Nanobody mutations against a Mucorales glutathione S-transferase

This site on a glutathione S-transferase from Mucorales poses a problem of mixed chemistry. Loops bearing amides and carboxylates lie near helices that expose nonpolar side chains. A binder has to cover the greasy surface while supplying partners for the polar groups it takes out of water.

Target sequence: MSNLKLYTFPPSLWASVPRLLIAEKHIKDIEYATIDLSKAENFSPSYLEINPNHTVPALEITDKNGRKTFLDDSIQVCDYLDQVSGEPRLYRADKSADIDAYLNEMHGKADVGNPLFFTSKDDAELAGKKGTIVPFLEGRIEGWRKYKQEAPQHQQLYDQNIQATQAMIDAYTGKADPKNMYETSRQCWAAAEAFMDKSEQILGRSSGEWLFGEYSLADVHLTSYMFRMLLVKKPEEVFEGRPKLKAYYERVQKRSSFAATFS

Starting nanobody (VHH): QVQLVESGGGLVQAGGSLRLSCGASGTGFILLNSGWYRQASGKQRELVASITPGGSTNYADSVKGRFTISRDNAKNTVYLQMNSLKPEDTAVYYCKAGIQFFVDVGNYWGQGTQVTVSS

Predicted complex (target, then binder):
């Protein structure tokens, strides 16, 4: 009998995916631990000891003998939770190649939802986002400075993050030229558009209402992905040329799991 | 953007060897703990081997003594040397890497490469 502890941060894109799966499959007896990314708690010395890649979500699995296994990736966390919660399985063996390829692209070259959140594409977007992004980044710098005092063995990691984060703050506040940030934002959006175009095509060929016919892990992950796209871009930018994806998102919003995860 | 690309898969007879490569491309990223996972048809992914930036390794019991993970930090490449292959090693092999890009960190997956071991 295993105990499950999910390390999460409710506003996080990828941390929402296991929470959505938990709601879909009515999984019970999950302990939750919040890792506040706005304070850089994912870089705390204690969290680095158990998750050196400092990611959320992460799942700690403790077996009957007290042996711990740690999964630090949303695909792996969801695969495990789907397996141990039993039927109906959302990882469908008859569609496994399609699901795996889709998720690997989403979590590979299309994994741009966080860069899109933090960057801006032009002066207008920068002006609109400055009041939210700069305080978040300043909170992270404060966290790293605190941890550097507590754990000098991680000094290089903390200094590198402080330097990179200050550079982004400087671009937002006019102390540096934002041109490279704008180029990065544009490239990330192009990658997201290509992935959403692919999702539109897959929906057009589906034998049912979901990506690969019946509801699967691919739909769980895409729901969170689309929630983030609509957080960072207007609906017309997201759905222009993608009417099947628009109708799809309306369908996922009607699932009880959506309200349980994002309300 | 950052991209992971696997290579080196294929068909091999039992007892044979293959070497998989996973190259990380892009700029402005830090490559963290990385590893190889495999997924047989209809099953969940399982860890095969992992390696830290400093070179510390971990292996699944089923591959200890047969497989060797290594990395070349200058080339941002992770390798899996697979010796004494068995039909049970047949799977799609995925590269996974922890990557810090900008102010965020995530786990990135490659597209996978098929390894088929014939009896």

All structures and binding outcomes here come from computation, not measurement. Residues are numbered sequentially along each chain, without an antibody numbering scheme. Mutations are always in the nanobody, and each mutant is compared with the parent, the best design up to that point.

In the starting model, the nanobody's CDR3 puts Phe101, Phe102 and Val103 against the target's nonpolar helical surface, while its Lys96 and Asn107 meet target Asp72 and Asp73. CDR1 touches target Asn53, and framework residues lie along target Ile75, Gln76 and Asn104.

Mutant 1. N33Y greatly reduces predicted binding. In the parent, Asn33 of CDR1 rests against target Asn53 and forms a backbone hydrogen bond to it. Tyrosine may be too bulky for this spot, but the mutant has no reliable pose in which to check. The starting design remains the parent.

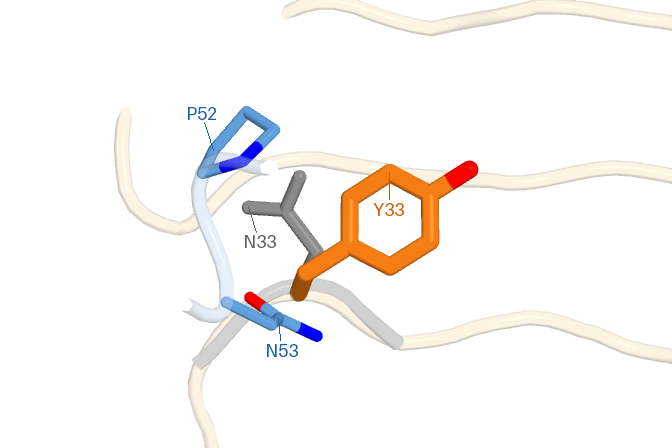
N33Y near target Pro52 and Asn53, with the mutant laid onto the parent's pose; in close-ups the old side chain is gray, the new one orange and target residues blue. Throughout, dashed lines are the polar contacts of just the one model drawn; a bond that most other predictions lack is treated as absent in the text.

Mutant 2. N107H is predicted to diminish binding sharply. The parent's Asn107, in CDR3, hydrogen-bonds to the backbone of target Asp72 and lies against Asp73. With histidine, the nanobody cannot be placed confidently. An imidazole can donate a hydrogen bond too, but perhaps not with the geometry of the smaller amide. The mutation is dropped.

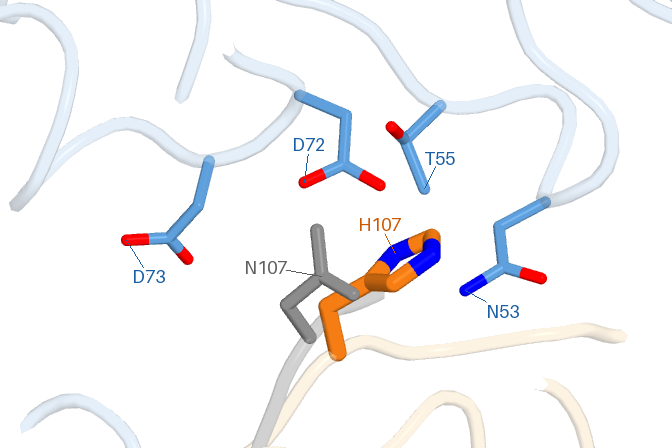
N107H laid onto the parent's pose, with target Asn53, Thr55, Asp72 and Asp73.

Mutant 3. With L32F + F101V, predicted binding is essentially unchanged. In CDR1, Leu32 leans on target Asn53, whereas Phe32 meets target Leu157. In CDR3, the smaller Val101 gives up the contact that Phe101 makes with target Pro115. Elsewhere, hydrogen bonds appear from nanobody Gln44 to target Arg89 and from nanobody Asn107 to target Asn53. Gains and losses may cancel, and neither mutation is kept.

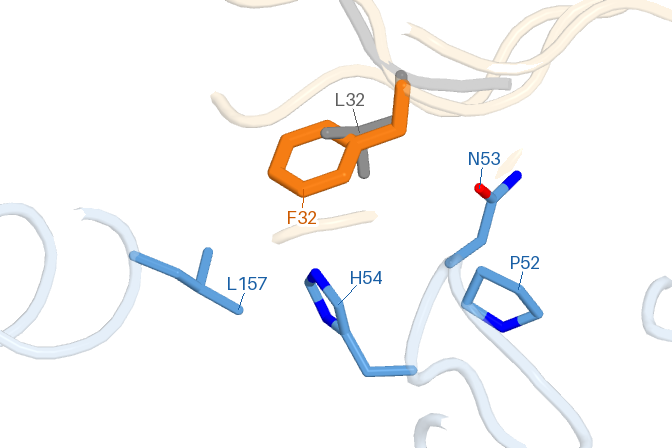
L32F with target Pro52, Asn53, His54 and Leu157.

Mutant 4. Predicted binding is improved by Y108R. Tyr108 of CDR3 lies against target Gly108 and Asp111. Arginine preserves that packing and adds a salt bridge to Asp111 and a hydrogen bond to its backbone. Pairing the carboxylate with a positive charge plausibly explains the gain, although nanobody Phe101 also reaches target Thr184 and nanobody Tyr37 loses its hydrogen bond to target Gln76. This mutant becomes the parent.

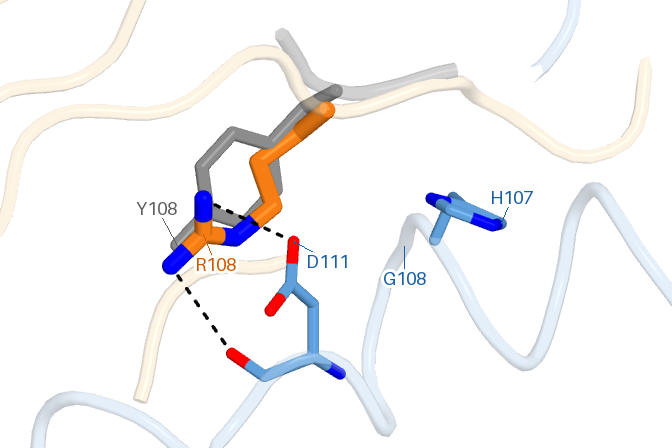
Y108R with target His107, Gly108 and Asp111.

Mutant 5. L32V + K96R causes a large reduction in predicted binding. The parent's Leu32 touches target Asn53, and its Lys96, at the base of CDR3, forms a salt bridge with target Asp72 while contacting Asp73 and Gln76. No dependable pose emerges for the mutant. Arginine retains the charge, yet its broad guanidinium may fit poorly where lysine's compact tip sits. The shorter Val32 could also be responsible, and both mutations are discarded.

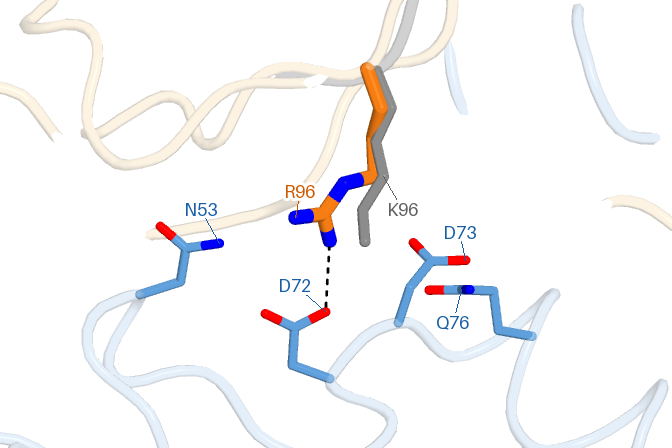
K96R with target Asn53, Asp72, Asp73 and Gln76.

Mutant 6. G28F is predicted to diminish binding. Gly28 in CDR1 has no consistent contact, while phenylalanine reaches target Ala167, Met168 and Met181. Meanwhile, nanobody Phe102 leaves target Thr184, nanobody Val103 leaves target Leu137, and framework Arg45 loses a salt bridge to target Asp100. The new ring seems to gain its packing at the expense of the existing fit, and the parent stands.

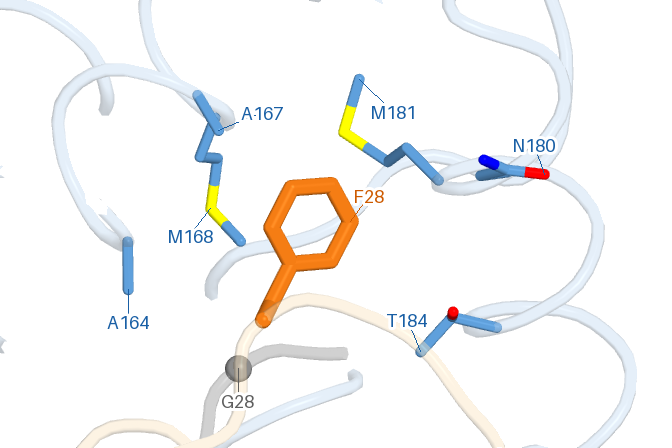
G28F with target Ala164, Ala167, Met168, Asn180, Met181 and Thr184, the parent laid onto the mutant's pose.

Mutant 7. For G98R + F101W, predicted binding is reduced. Gly98 of CDR3 only grazes target Asn53, whereas arginine lies against it and forms a hydrogen bond. Trp101 keeps phenylalanine's contacts with target Pro115 and Thr184 and extends to Cys188. These contacts look favorable and do not explain the decline, which cannot be assigned to either mutation. Neither is carried forward.

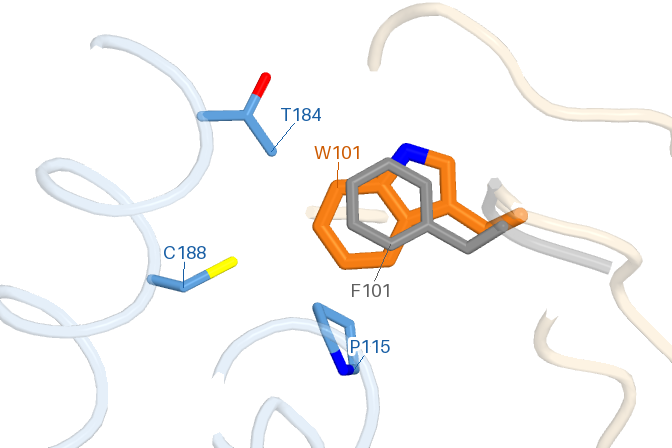
F101W with target Pro115, Thr184 and Cys188.

Mutant 8. V103N + G106Y is predicted to weaken binding severely. The parent's Val103 nestles among target Phe118, Leu137, Thr165 and Met168, with its backbone hydrogen-bonded to target Arg140. Its Gly106 just brushes target Thr55. The mutant yields no trustworthy pose. Burying an amide in a mostly nonpolar pocket should be costly, but replacing a CDR3 glycine with a large ring could be disruptive by itself. The pair is dropped.

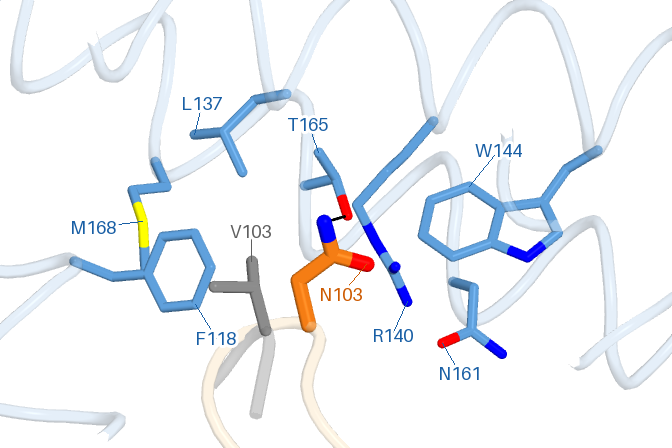
V103N with target Phe118, Leu137, Arg140, Trp144, Asn161, Thr165 and Met168.

Mutant 9. Q100R is predicted to boost binding. Gln100 in CDR3 hydrogen-bonds to target Asn161, while arginine instead lies against target Gln160. The framework contacts shift too: nanobody Gln44 gains contacts with the target's Asp79 backbone and Gln83, while nanobody Gln39 and Arg45 both lose target Asp100. The contacts offer no clear reason for the improvement. The new parent carries Q100R + Y108R.

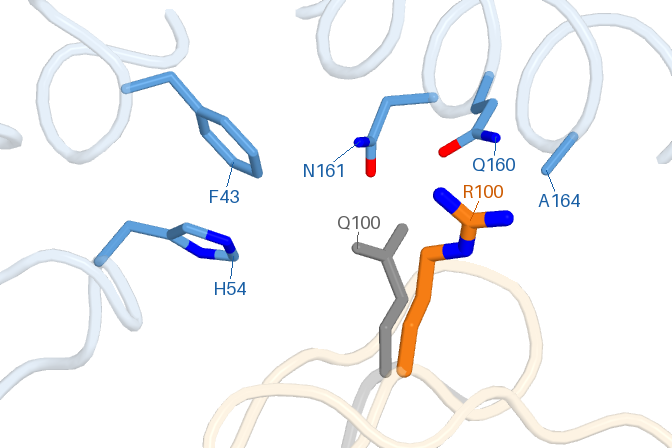
Q100R with target Phe43, His54, Gln160, Asn161 and Ala164.

Mutant 10. G106Y on its own reduces predicted binding steeply. Where glycine skims target Thr55, tyrosine settles against target Pro115. Nanobody Asp104 loses its packing with target Asn114, and more distant contacts from framework Gln3 and Gln44 disappear. CDR3 may need glycine's small size or backbone freedom here. This mutation could account for mutant 8 by itself, leaving the effect of V103N unresolved. Gly106 stays.

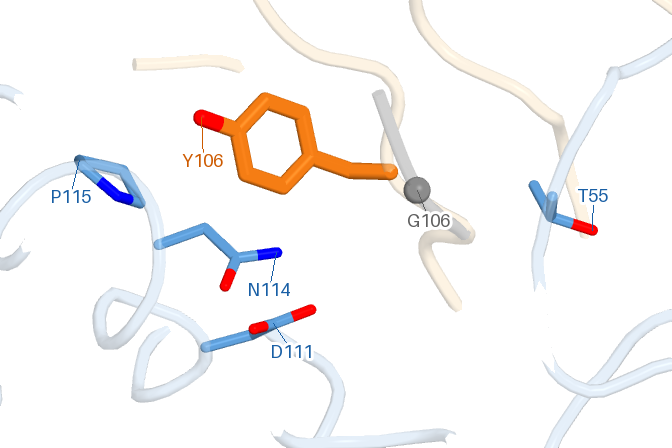
G106Y with target Thr55, Asp111, Asn114 and Pro115.

Mutant 11. Predicted binding is reduced with N107Y. The parent's Asn107 hydrogen-bonds to target Asp73 and the backbone of Asp72. Tyrosine spreads over both and also reaches target Asn53, but its hydrogen bonds go to Asn53 and Asp72, and the one to Asp73 is lost. Nanobody Asn33 also loses its backbone bond to target Asn53. Together with N107H, this suggests that the acidic loop suits a compact amide better than a ring. The parent is retained.

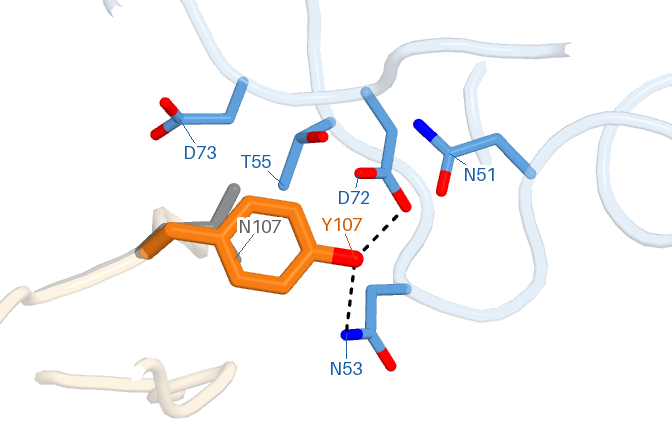
N107Y with target Asn51, Asn53, Thr55, Asp72 and Asp73.

Mutant 12. F102L + V105S improves predicted binding. Leu102 keeps phenylalanine's contacts with target Met168 and Thr184 and exchanges Thr119 for Pro115. Val105 only rests against target His54, whereas serine hydrogen-bonds to it. An aliphatic side chain on the nonpolar patch and a hydroxyl beside an imidazole are both reasonable matches, but their contributions cannot be separated. Both join the parent.

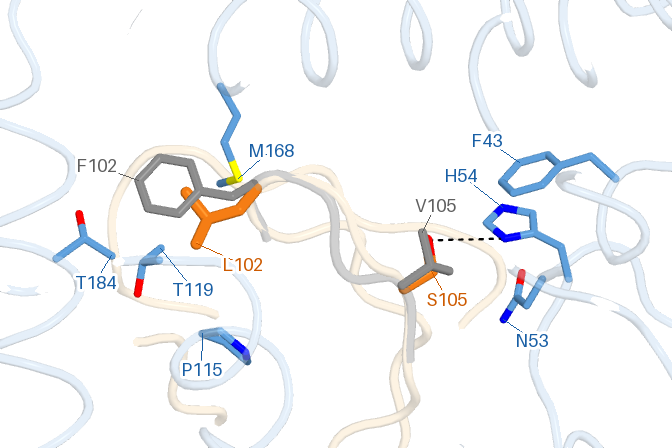
F102L + V105S with target Phe43, Asn53, His54, Pro115, Thr119, Met168 and Thr184.

Mutant 13. S105Y + N107S is predicted to diminish binding greatly. Tyr105 trades serine's hydrogen bond to target His54 for one to target Asn161, and contacts target Phe43 and His54. Ser107 still bonds to target Asp73 but lacks asparagine's bond to the Asp72 backbone. Crowding at nanobody position 105, insufficient reach at 107, or both may be the cause. Neither mutation is kept.

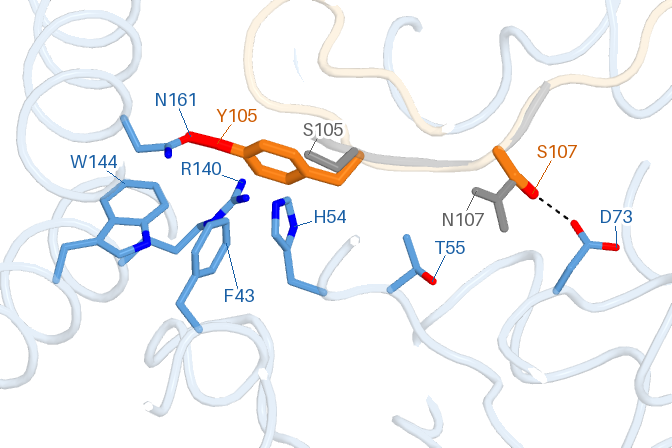
S105Y + N107S with target Phe43, His54, Thr55, Asp73, Arg140, Trp144 and Asn161.

Mutant 14. With G98V + R108Y, predicted binding is improved. Val98 packs against target Asn53, which glycine scarcely reaches. The restored Tyr108 still lies on target Gly108 and Asp111 but gives up arginine's salt bridge and hydrogen bond. Nanobody Phe101 gains target Cys188, while CDR1 loses its packing on target Asn53 and changes its hydrogen bond there. Since arginine outperforms tyrosine in mutant 4, valine may supply the gain, but it is not tested alone and the parent has changed since then. Both mutations are kept.

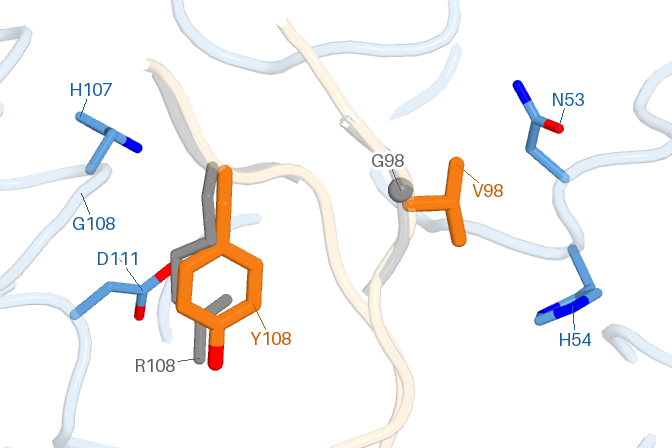
G98V + R108Y with target Asn53, His54, His107, Gly108 and Asp111.

Mutant 14 is the best design overall. It differs from the start by G98V + Q100R + F102L + V105S, with greatly improved predicted binding and a confidently modelled interface. Its Arg100 and Ser105 show no steady target contacts in that model, so their roles remain uncertain.

Final nanobody: QVQLVESGGGLVQAGGSLRLSCGASGTGFILLNSGWYRQASGKQRELVASITPGGSTNYADSVKGRFTISRDNAKNTVYLQMNSLKPEDTAVYYCKAVIRFLVDSGNYWGQGTQVTVSS

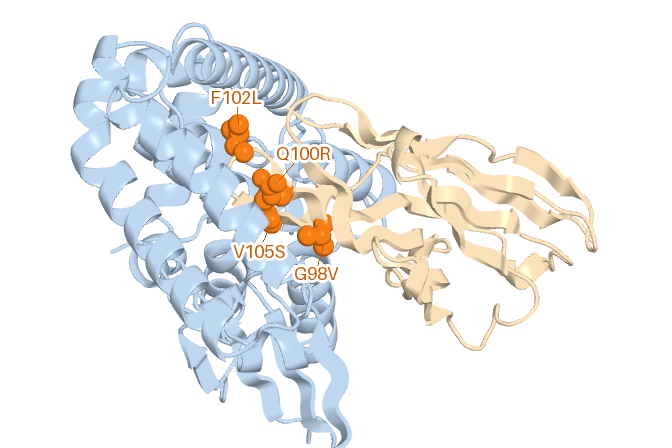
The final complex, with the target pale blue, the nanobody pale orange and side chains that differ from the start as orange spheres.

The predictions favor a binder that covers the target's helical patch with nonpolar CDR3 side chains. Phe101 and Leu102 lie over target Pro115 and Thr184, and Val103 sits among target Phe118, Leu137, Thr165 and Met168. Beside them, the nanobody's Asp104 pairs with target Arg140. At the target's Asp72 and Asp73, the favored partners are the positive charge of Lys96 and the small amide of Asn107, which outperforms every replacement tried. Framework Trp109 bonds to target Asp73 and His107, and framework Arg45 to target Asn104.

Near target Asn53, the best design has modest side chains, Asn33 and Val98. Nanobody position 105 does well with serine, and 108 accommodates arginine or tyrosine against target Asp111, so that salt bridge appears optional. The predictions argue against aromatic rings at nanobody positions 28, 33, 106 and 107, and less conclusively against tyrosine at 105, arginine at 96 and the larger Arg98 and Trp101 together. Added bulk often makes new contacts on this target while lowering predicted binding, so each mutation is best judged by what happens to the whole interface.